The target is cobalt-precorrin-5B (C(1))-methyltransferase from a Gammaproteobacteria bacterium.

Target sequence: MPIPRLSLVGGFGKISKLAAGHLDLHSRHSRVDLPLLAVEAAALGADAILQEAMRAANTSQQALALAHAAGLPLGERICMMARDQALTIVPPAVTVEVWAIDREGQPVGYAGFAHGIVKLNHEGNNDGDE

Starting nanobody, numbered sequentially along the chain: DVQLQASGGGSVQAGGSLRLSCVASQNISDFLIMGWYRQVPGSQRERVALIVNENPFYAGSVEGRFTISRDNAKNSIYLQMNNLKPEDSAVYYCRADNGGSYWGQGTQVTVSS

A model of the two together, with the target as the first chain:
Amino acid sequence: MPIPRLSLVGGFGKISKLAAGHLDLHSRHSRVDLPLLAVEAAALGADAILQEAMRAANTSQQALALAHAAGLPLGERICMMARDQALTIVPPAVTVEVWAIDREGQPVGYAGFAHGIVKLNHEGNNDGDE
Amino acid sequence: DVQLQASGGGSVQAGGSLRLSCVASQNISDFLIMGWYRQVPGSQRERVALIVNENPFYAGSVEGRFTISRDNAKNSIYLQMNNLKPEDSAVYYCRADNGGSYWGQGTQVTVSS
């Protein structure tokens, strides 16, 4: 029986690893790519001070807090990138949404349900909340 | 609600020093991100210095001249401003972030040549 929808929910650190293309999300040895977070924040308008602070952060949650304090929607951008990565590996019939949460379980980013690009058929009839 | 009170501004000649203080109404040990900003009338407020936990960062125009610090026991952050230049003249605002953003009322710094 196919699962037409998949919800990925994870701490921002794990979602950031997925967004960077690190598909082994359970490895404790893979590191969050803080330079990637700083690059994505720069694309959203981060100044040089903010980019430097993000690269020097101790954790992905600290880097995220820096971007959000500046009003940059980094959580949503990273969730969109993670959704795109997930769409490369799920069956074509599956739509994916991604939630990033903080240590207290509060949402810090969201990307709504979407299909993979290689699906050119009509299977999108039930994906109306994107 | 967090209240921030900025002080220590004044008039000084170029090359002089000032120390700005910002006192919070709550314990600042829980604030990860604090900073100093400045604004010249008619311009956008710009970031001057940022302290993330204990790690300071500076705008290029003030690096080497300004030092941000925090004193959790006094619920305060500081900006030591040395070798001041006329282009440093502005209203200086402190800021703290803990999920919301809180601003001080500002303190005027005027540097004359």

All structures here are modelled, so every effect on binding is a prediction rather than a measurement.

## Trial 1

Problem: Would Y58T/D97S likely compromise the binder's hold on the target?

Solution: Yes, the predicted hold weakens. In the starting design, binder Tyr58 grazes target Ile49, and binder Asp97, in CDR3, rests against target Ala69. The variant has no reliable pose, and either replacement could be responsible.

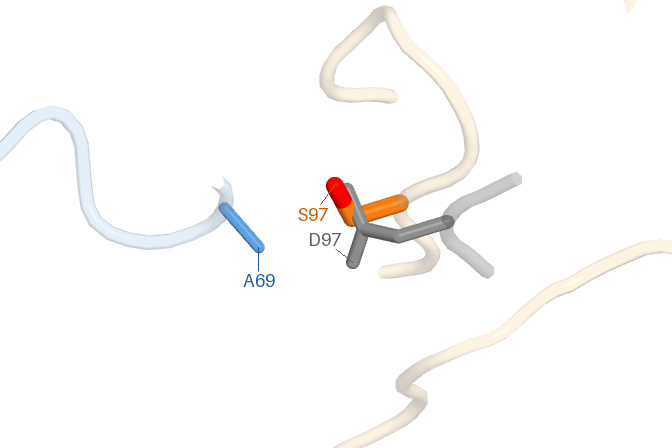
D97S beside target Ala69, with the old side chain gray, the new one orange and target residues blue. The close-ups each come from a single predicted structure, whose polar contacts are dashed; a bond that most other predictions lack is treated as absent in the text.

## Trial 2

Problem: Does S29D make the binder bind better?

Solution: No, it is predicted to bind worse. Binder Ser29, in CDR1, has no stable target contact, so the contacts do not explain why aspartate leaves the pose uncertain.

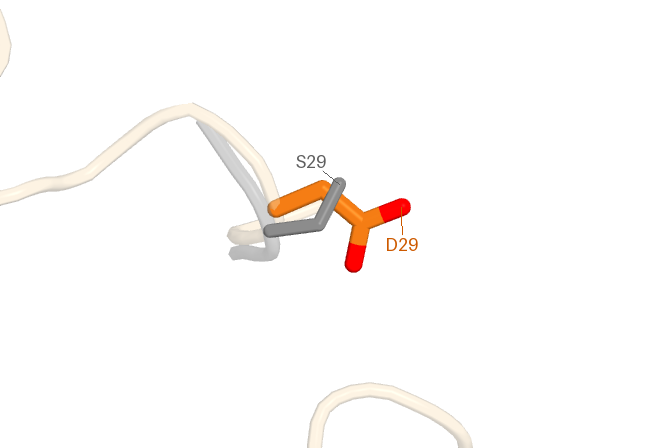
S29D, with no target residue near enough to draw.

## Trial 3

Problem: Could N53K/Y58K/D97S/S101Q give the binder a tighter hold?

Solution: No, expect a looser hold, with no dependable pose. Binder Asn53 has no steady contact to lose, Tyr58 skims target Ile49, and binder Asp97 and Ser101 meet target Ala69. Both designs carrying D97S fare worse, but both also replace Tyr58.

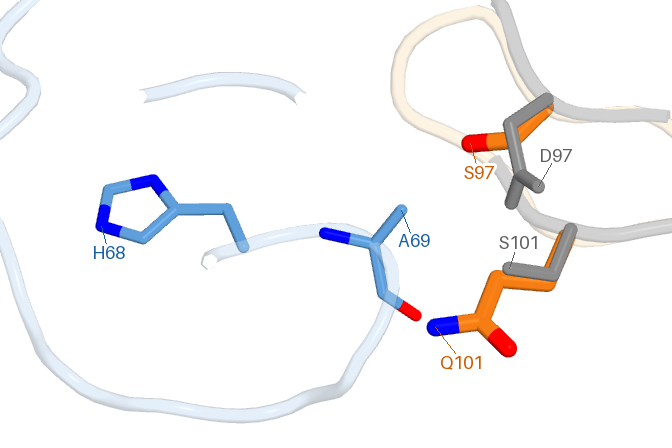
D97S/S101Q overlaid on the earlier pose, near target His68 and Ala69.

## Trial 4

Problem: Does L50I/N55F/F57I/Y58L help or harm binding?

Solution: It harms predicted binding, and no convincing pose emerges. Among these CDR2 residues, Leu50 presses on target Ile49, while binder Phe57 covers target Glu52, Ala53 and Ala56. Isoleucine may not match the ring's reach across that helix, though four replacements blur the cause.

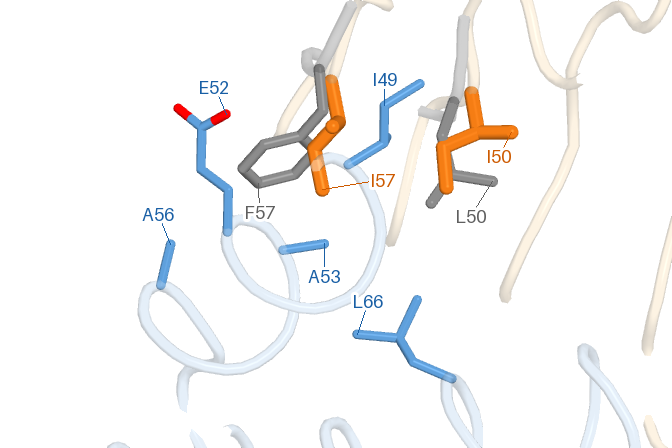
L50I/F57I overlaid on the earlier pose, with target Ile49, Glu52, Ala53 and Ala56.

## Trial 5

Problem: Could N53F/D97E weaken the interaction?

Solution: Unlikely; it should strengthen it greatly. The pose shifts, bringing binder Leu32 against target Ala65, Leu66 and Ala69. Binder Ile33 leaves target Ala65, and binder Arg95 loses its hydrogen bond to the target Ala69 backbone.

The new Phe53 makes no steady contact, and Glu97 only brushes target Ala69 and Ala70, so the gain may come from better nonpolar packing in the shifted pose. This design becomes the running best.

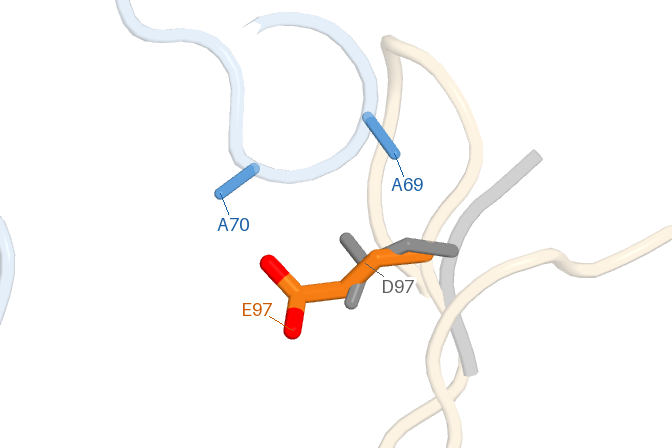
D97E near target Ala69 and Ala70, with the old binder overlaid on the new pose.

## Trial 6

Problem: Would L32I/E54G/N55K/G100N likely compromise the hold?

Solution: Unlikely; the modelled hold tightens. Binder Ile32 keeps only target Ala69 of leucine's three partners, but binder Phe53 now lies against target Gln62 and Leu66, and binder Ile33 reaches target Ala70. Binder Lys55 begins to graze target Ala56 and Asn58, while binder Gly54 and Asn100 make no steady contact.

The ring's new packing may help, though no replacement can be credited alone. All four join the running best.

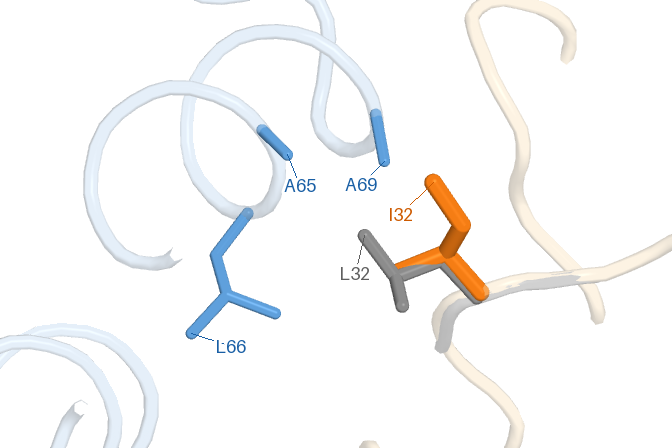
L32I beside target Ala65, Leu66 and Ala69.

## Trial 7

Problem: Does A59K improve binding?

Solution: No, predicted binding falls sharply, with no reliable pose. Binder Ala59, in CDR2, sits against target Ile49. A long, charged lysine probably fits poorly where a methyl group meets a hydrophobic side chain.

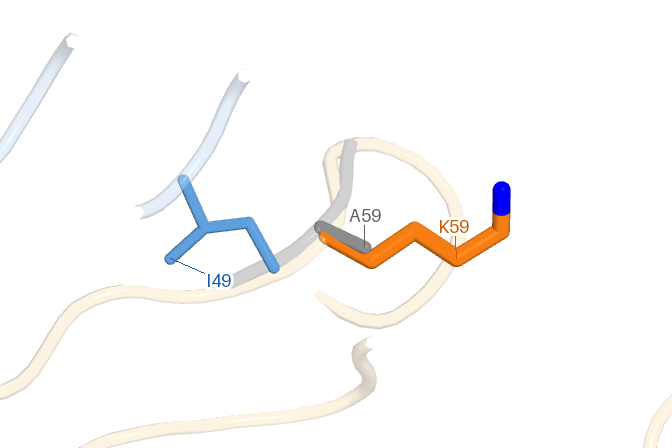
A59K overlaid on the earlier pose, beside target Ile49.

## Trial 8

Problem: Could V52I tighten the hold?

Solution: No, the computed hold is much looser. Binder Ile52 touches target Leu66 just as valine does, but neighbouring Phe53 loses that partner. Binder Ile32 gains target Ala65 and binder Arg47 gains target Leu50, yet these do not compensate. The extra carbon may crowd the packing around target Leu66.

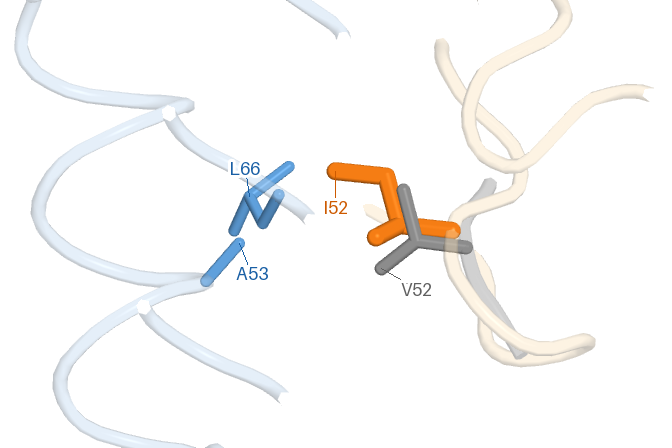
V52I with target Ala53 and Leu66.

## Trial 9

Problem: Is I32R/Y58F a help or a harm?

Solution: A large harm to predicted binding. Binder Arg32 gives up isoleucine's contact with target Ala69, while binder Phe58 skims the target as tyrosine does. Binder Ile33 loses target Ala69 and Ala70, and binder Phe53 loses target Leu66. Gains elsewhere, including binder Arg95's restored hydrogen bond, fall short. Arginine plausibly suits this nonpolar patch poorly, though it is not tested alone.

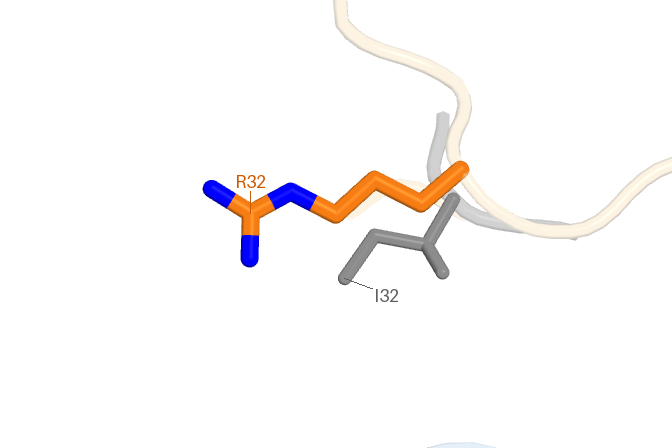
I32R with the old binder overlaid on the new pose and no target residue near enough to draw.

## Trial 10

Problem: Could I33L/L50F/Y58K/E97M weaken the interaction?

Solution: Yes, it likely weakens it greatly, leaving the pose unresolved. In the running best, binder Ile33 spans target Leu66, Ala69 and Ala70, and binder Leu50 meets target Ile49; the other two positions touch only lightly. Reshaping both hydrophobic contacts may spoil their fit.

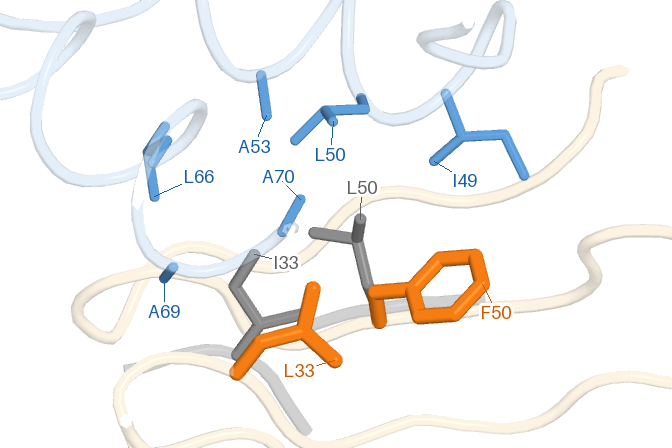
I33L/L50F overlaid on the earlier pose, with target Ile49, Leu66, Ala69 and Ala70.

## Trial 11

Problem: Would V52M/F57L/A59S/E97R likely compromise the hold?

Solution: Yes, severely, according to the prediction, which finds no trustworthy pose. The replacements lengthen a side chain against target Leu66, remove the ring over target Ala53 and Ala56, put a hydroxyl by target Ile49 and reverse a binder charge. Any could contribute.

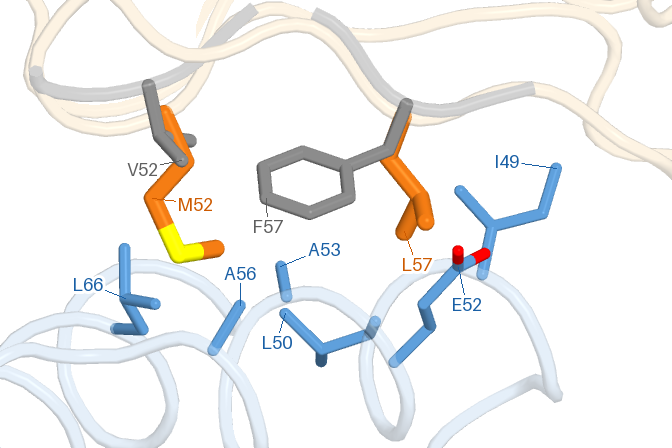
V52M/F57L overlaid on the earlier pose, with target Glu52, Ala53, Ala56 and Leu66.

## Trial 12

Problem: Does E97V/N98M make the binder bind better?

Solution: No, it is expected to bind far worse, without a settled pose. Binder Glu97 and Asn98 both touch target Ala69 only lightly, which explains little. Making them hydrophobic might disturb the shape of CDR3.

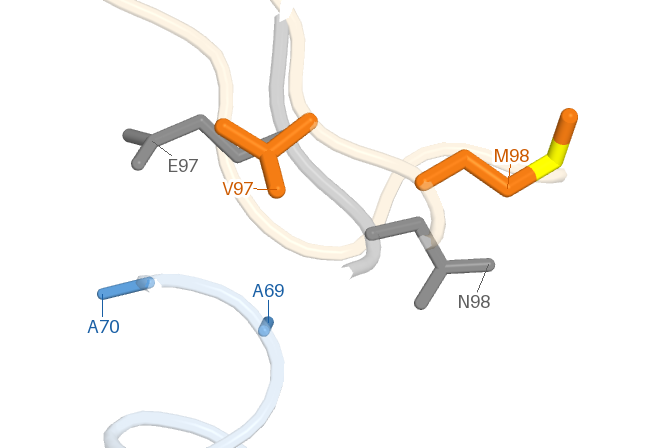
E97V/N98M overlaid on the earlier pose, near target Ala69 and Ala70.

## Trial 13

Problem: Could F57L/G99A give a tighter hold?

Solution: No, the modelled hold is far looser and the pose uncertain. Binder Phe57 supplies broad helix packing, and binder Gly99 makes a backbone-to-backbone hydrogen bond with target Ala69. Glycine allows backbone angles that other residues resist, so alanine might strain this link, but losing the ring could matter as much.

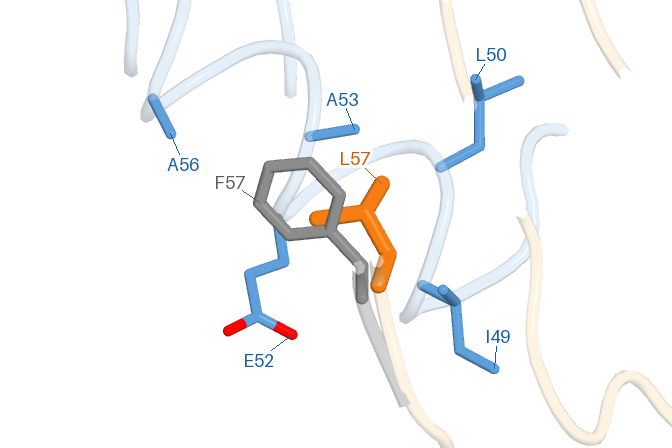
F57L overlaid on the earlier pose, with target Glu52, Ala53 and Ala56.

## Trial 14

Problem: Does I32F/A59F/E97I/G99R help or harm?

Solution: It harms predicted binding badly, and no credible pose remains. Three replacements add bulk at close contacts: binder Ile32 and Gly99 at target Ala69, and binder Ala59 at target Ile49. Crowding is plausible, but cannot be assigned to one site.

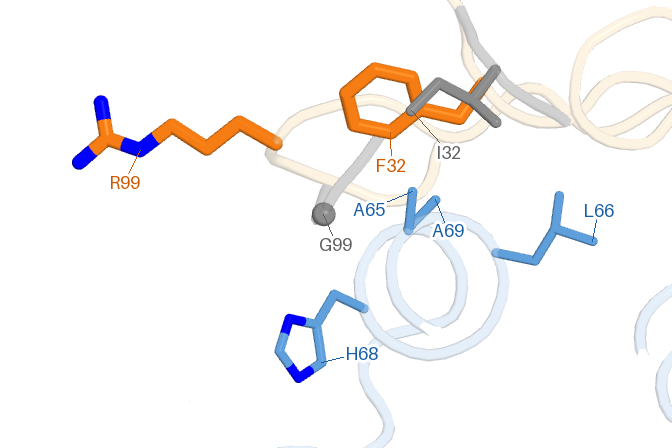
I32F/G99R overlaid on the earlier pose, with target Ala65, Leu66, His68 and Ala69.

## Trial 15

Problem: Could V52A weaken the interaction?

Solution: Unlikely; it should strengthen it. Binder Ala52 merely grazes target Leu66, and binder Ile33 loses target Ala70. However, binder Leu50 now reaches target Leu50, and binder Lys55 hydrogen-bonds to target Asn58. Together with V52I, this suggests that a smaller side chain lets the surrounding CDR2 residues settle better. V52A joins the running best.

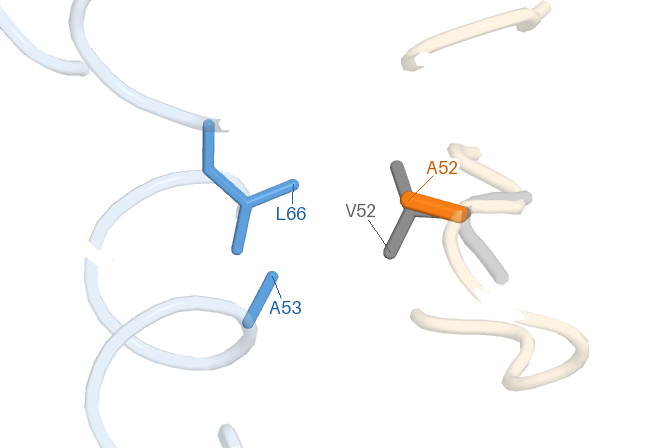
V52A with target Ala53 and Leu66.

## Trial 16

Problem: Would I33F/E97T likely compromise the hold?

Solution: Yes, the predicted hold weakens greatly. Binder Phe33 keeps target Leu66 and Ala69, binder Thr97 rests on target Ala69, and binder Ala59 regains target Ile49. Yet the hydrogen bonds from binder Lys55 to target Asn58 and from binder Gly99 to target Ala69 disappear, as does the contact with target Leu50. The larger ring may prop the surfaces apart, though threonine could also contribute.

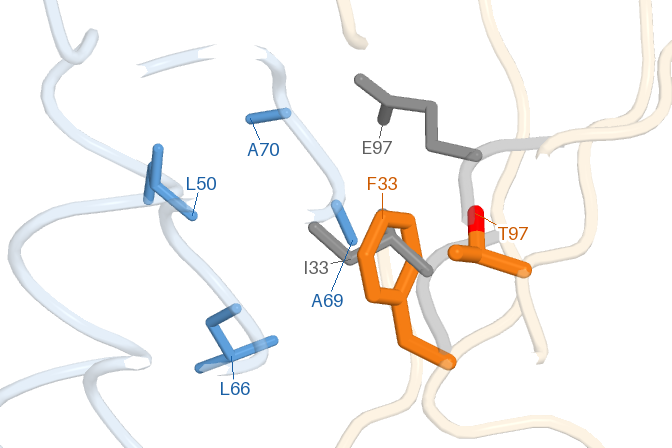
I33F/E97T with target Leu50, Leu66, Ala69 and Ala70.

## Trial 17

Problem: Does I32Y/G99S improve binding?

Solution: No, computed binding drops steeply, with no reliable pose. Binder Ile32 fits against target Ala65 and Ala69, and binder Gly99 bonds to the latter's backbone. Both replacements add bulk around the same alanine, where room may be scarce.

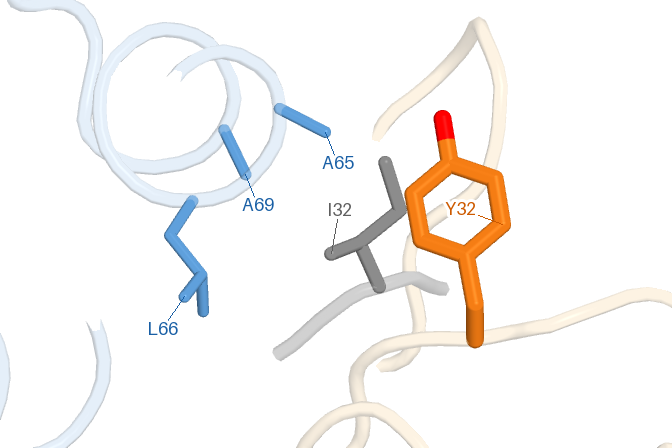
I32Y beside target Ala65, Leu66 and Ala69.

## Trial 18

Problem: Could L50W/K55R/F57S/E97L tighten the hold?

Solution: No, expect a much looser hold and no dependable pose. Three CDR2 contacts change together: Leu50 against target Ile49 and Leu50, Lys55 bonded to target Ala56 and Asn58, and Phe57 across the helix. Tryptophan may be too large and serine too small, but neither is isolated.

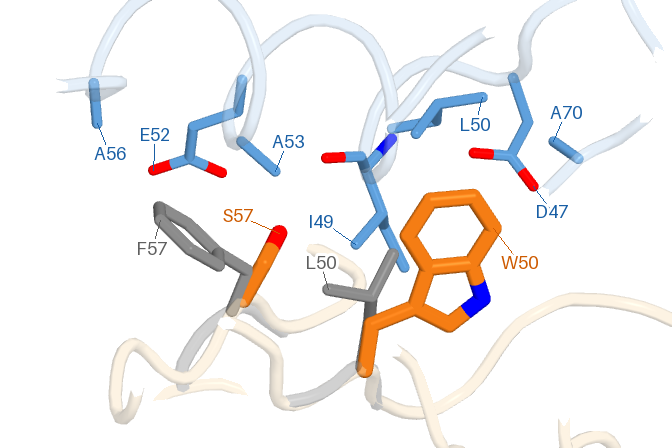
L50W/F57S overlaid on the earlier pose, with target Ile49, Leu50, Glu52, Ala53 and Ala56.

## What the predictions favor

The overall best comes from trial 15 and carries L32I/V52A/N53F/E54G/N55K/D97E/G100N. It is predicted to bind far better than the start, with a confidently modelled interface.

Final sequence: DVQLQASGGGSVQAGGSLRLSCVASQNISDFIIMGWYRQVPGSQRERVALIAFGKPFYAGSVEGRFTISRDNAKNSIYLQMNNLKPEDSAVYYCRAENGNSYWGQGTQVTVSS

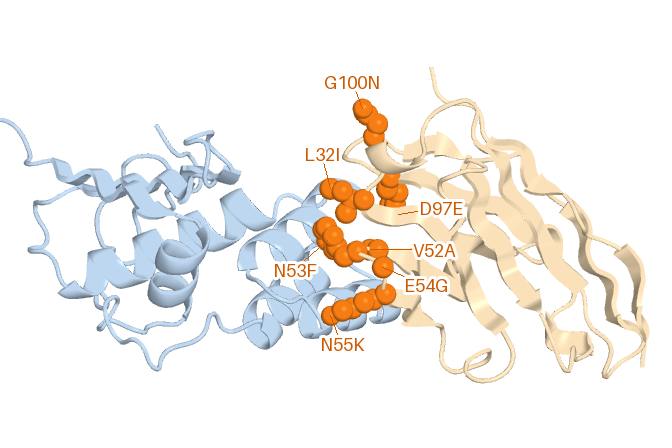
The final complex, with the target pale blue, the binder pale orange and changed side chains as orange spheres.

The predictions favor closely fitted nonpolar side chains over this largely helical site. On the binder, medium aliphatic residues suit positions 32, 33 and 50: Ile32 and Ile33 together cover target Ala65, Leu66 and Ala69, while Leu50 meets target Ile49 and Leu50. Aromatic rings suit binder position 53, against target Gln62 and Leu66, and position 57, across target Glu52, Ala53 and Ala56.

Polar links complete the interface. Binder framework Arg47 forms a salt bridge with target Asp47, binder Lys55 bonds to target Asn58 and the Ala56 backbone, and binder Gly99 pairs with the target Ala69 backbone.

Single replacements give the clearest guidance: the models prefer alanine to valine or isoleucine at binder position 52, and disfavor Lys59 and Asp29. More tentatively, because these come only in combinations, they argue against bulky residues at binder positions 32, 33 and 50, and against replacing its Phe57, Glu97 or Gly99.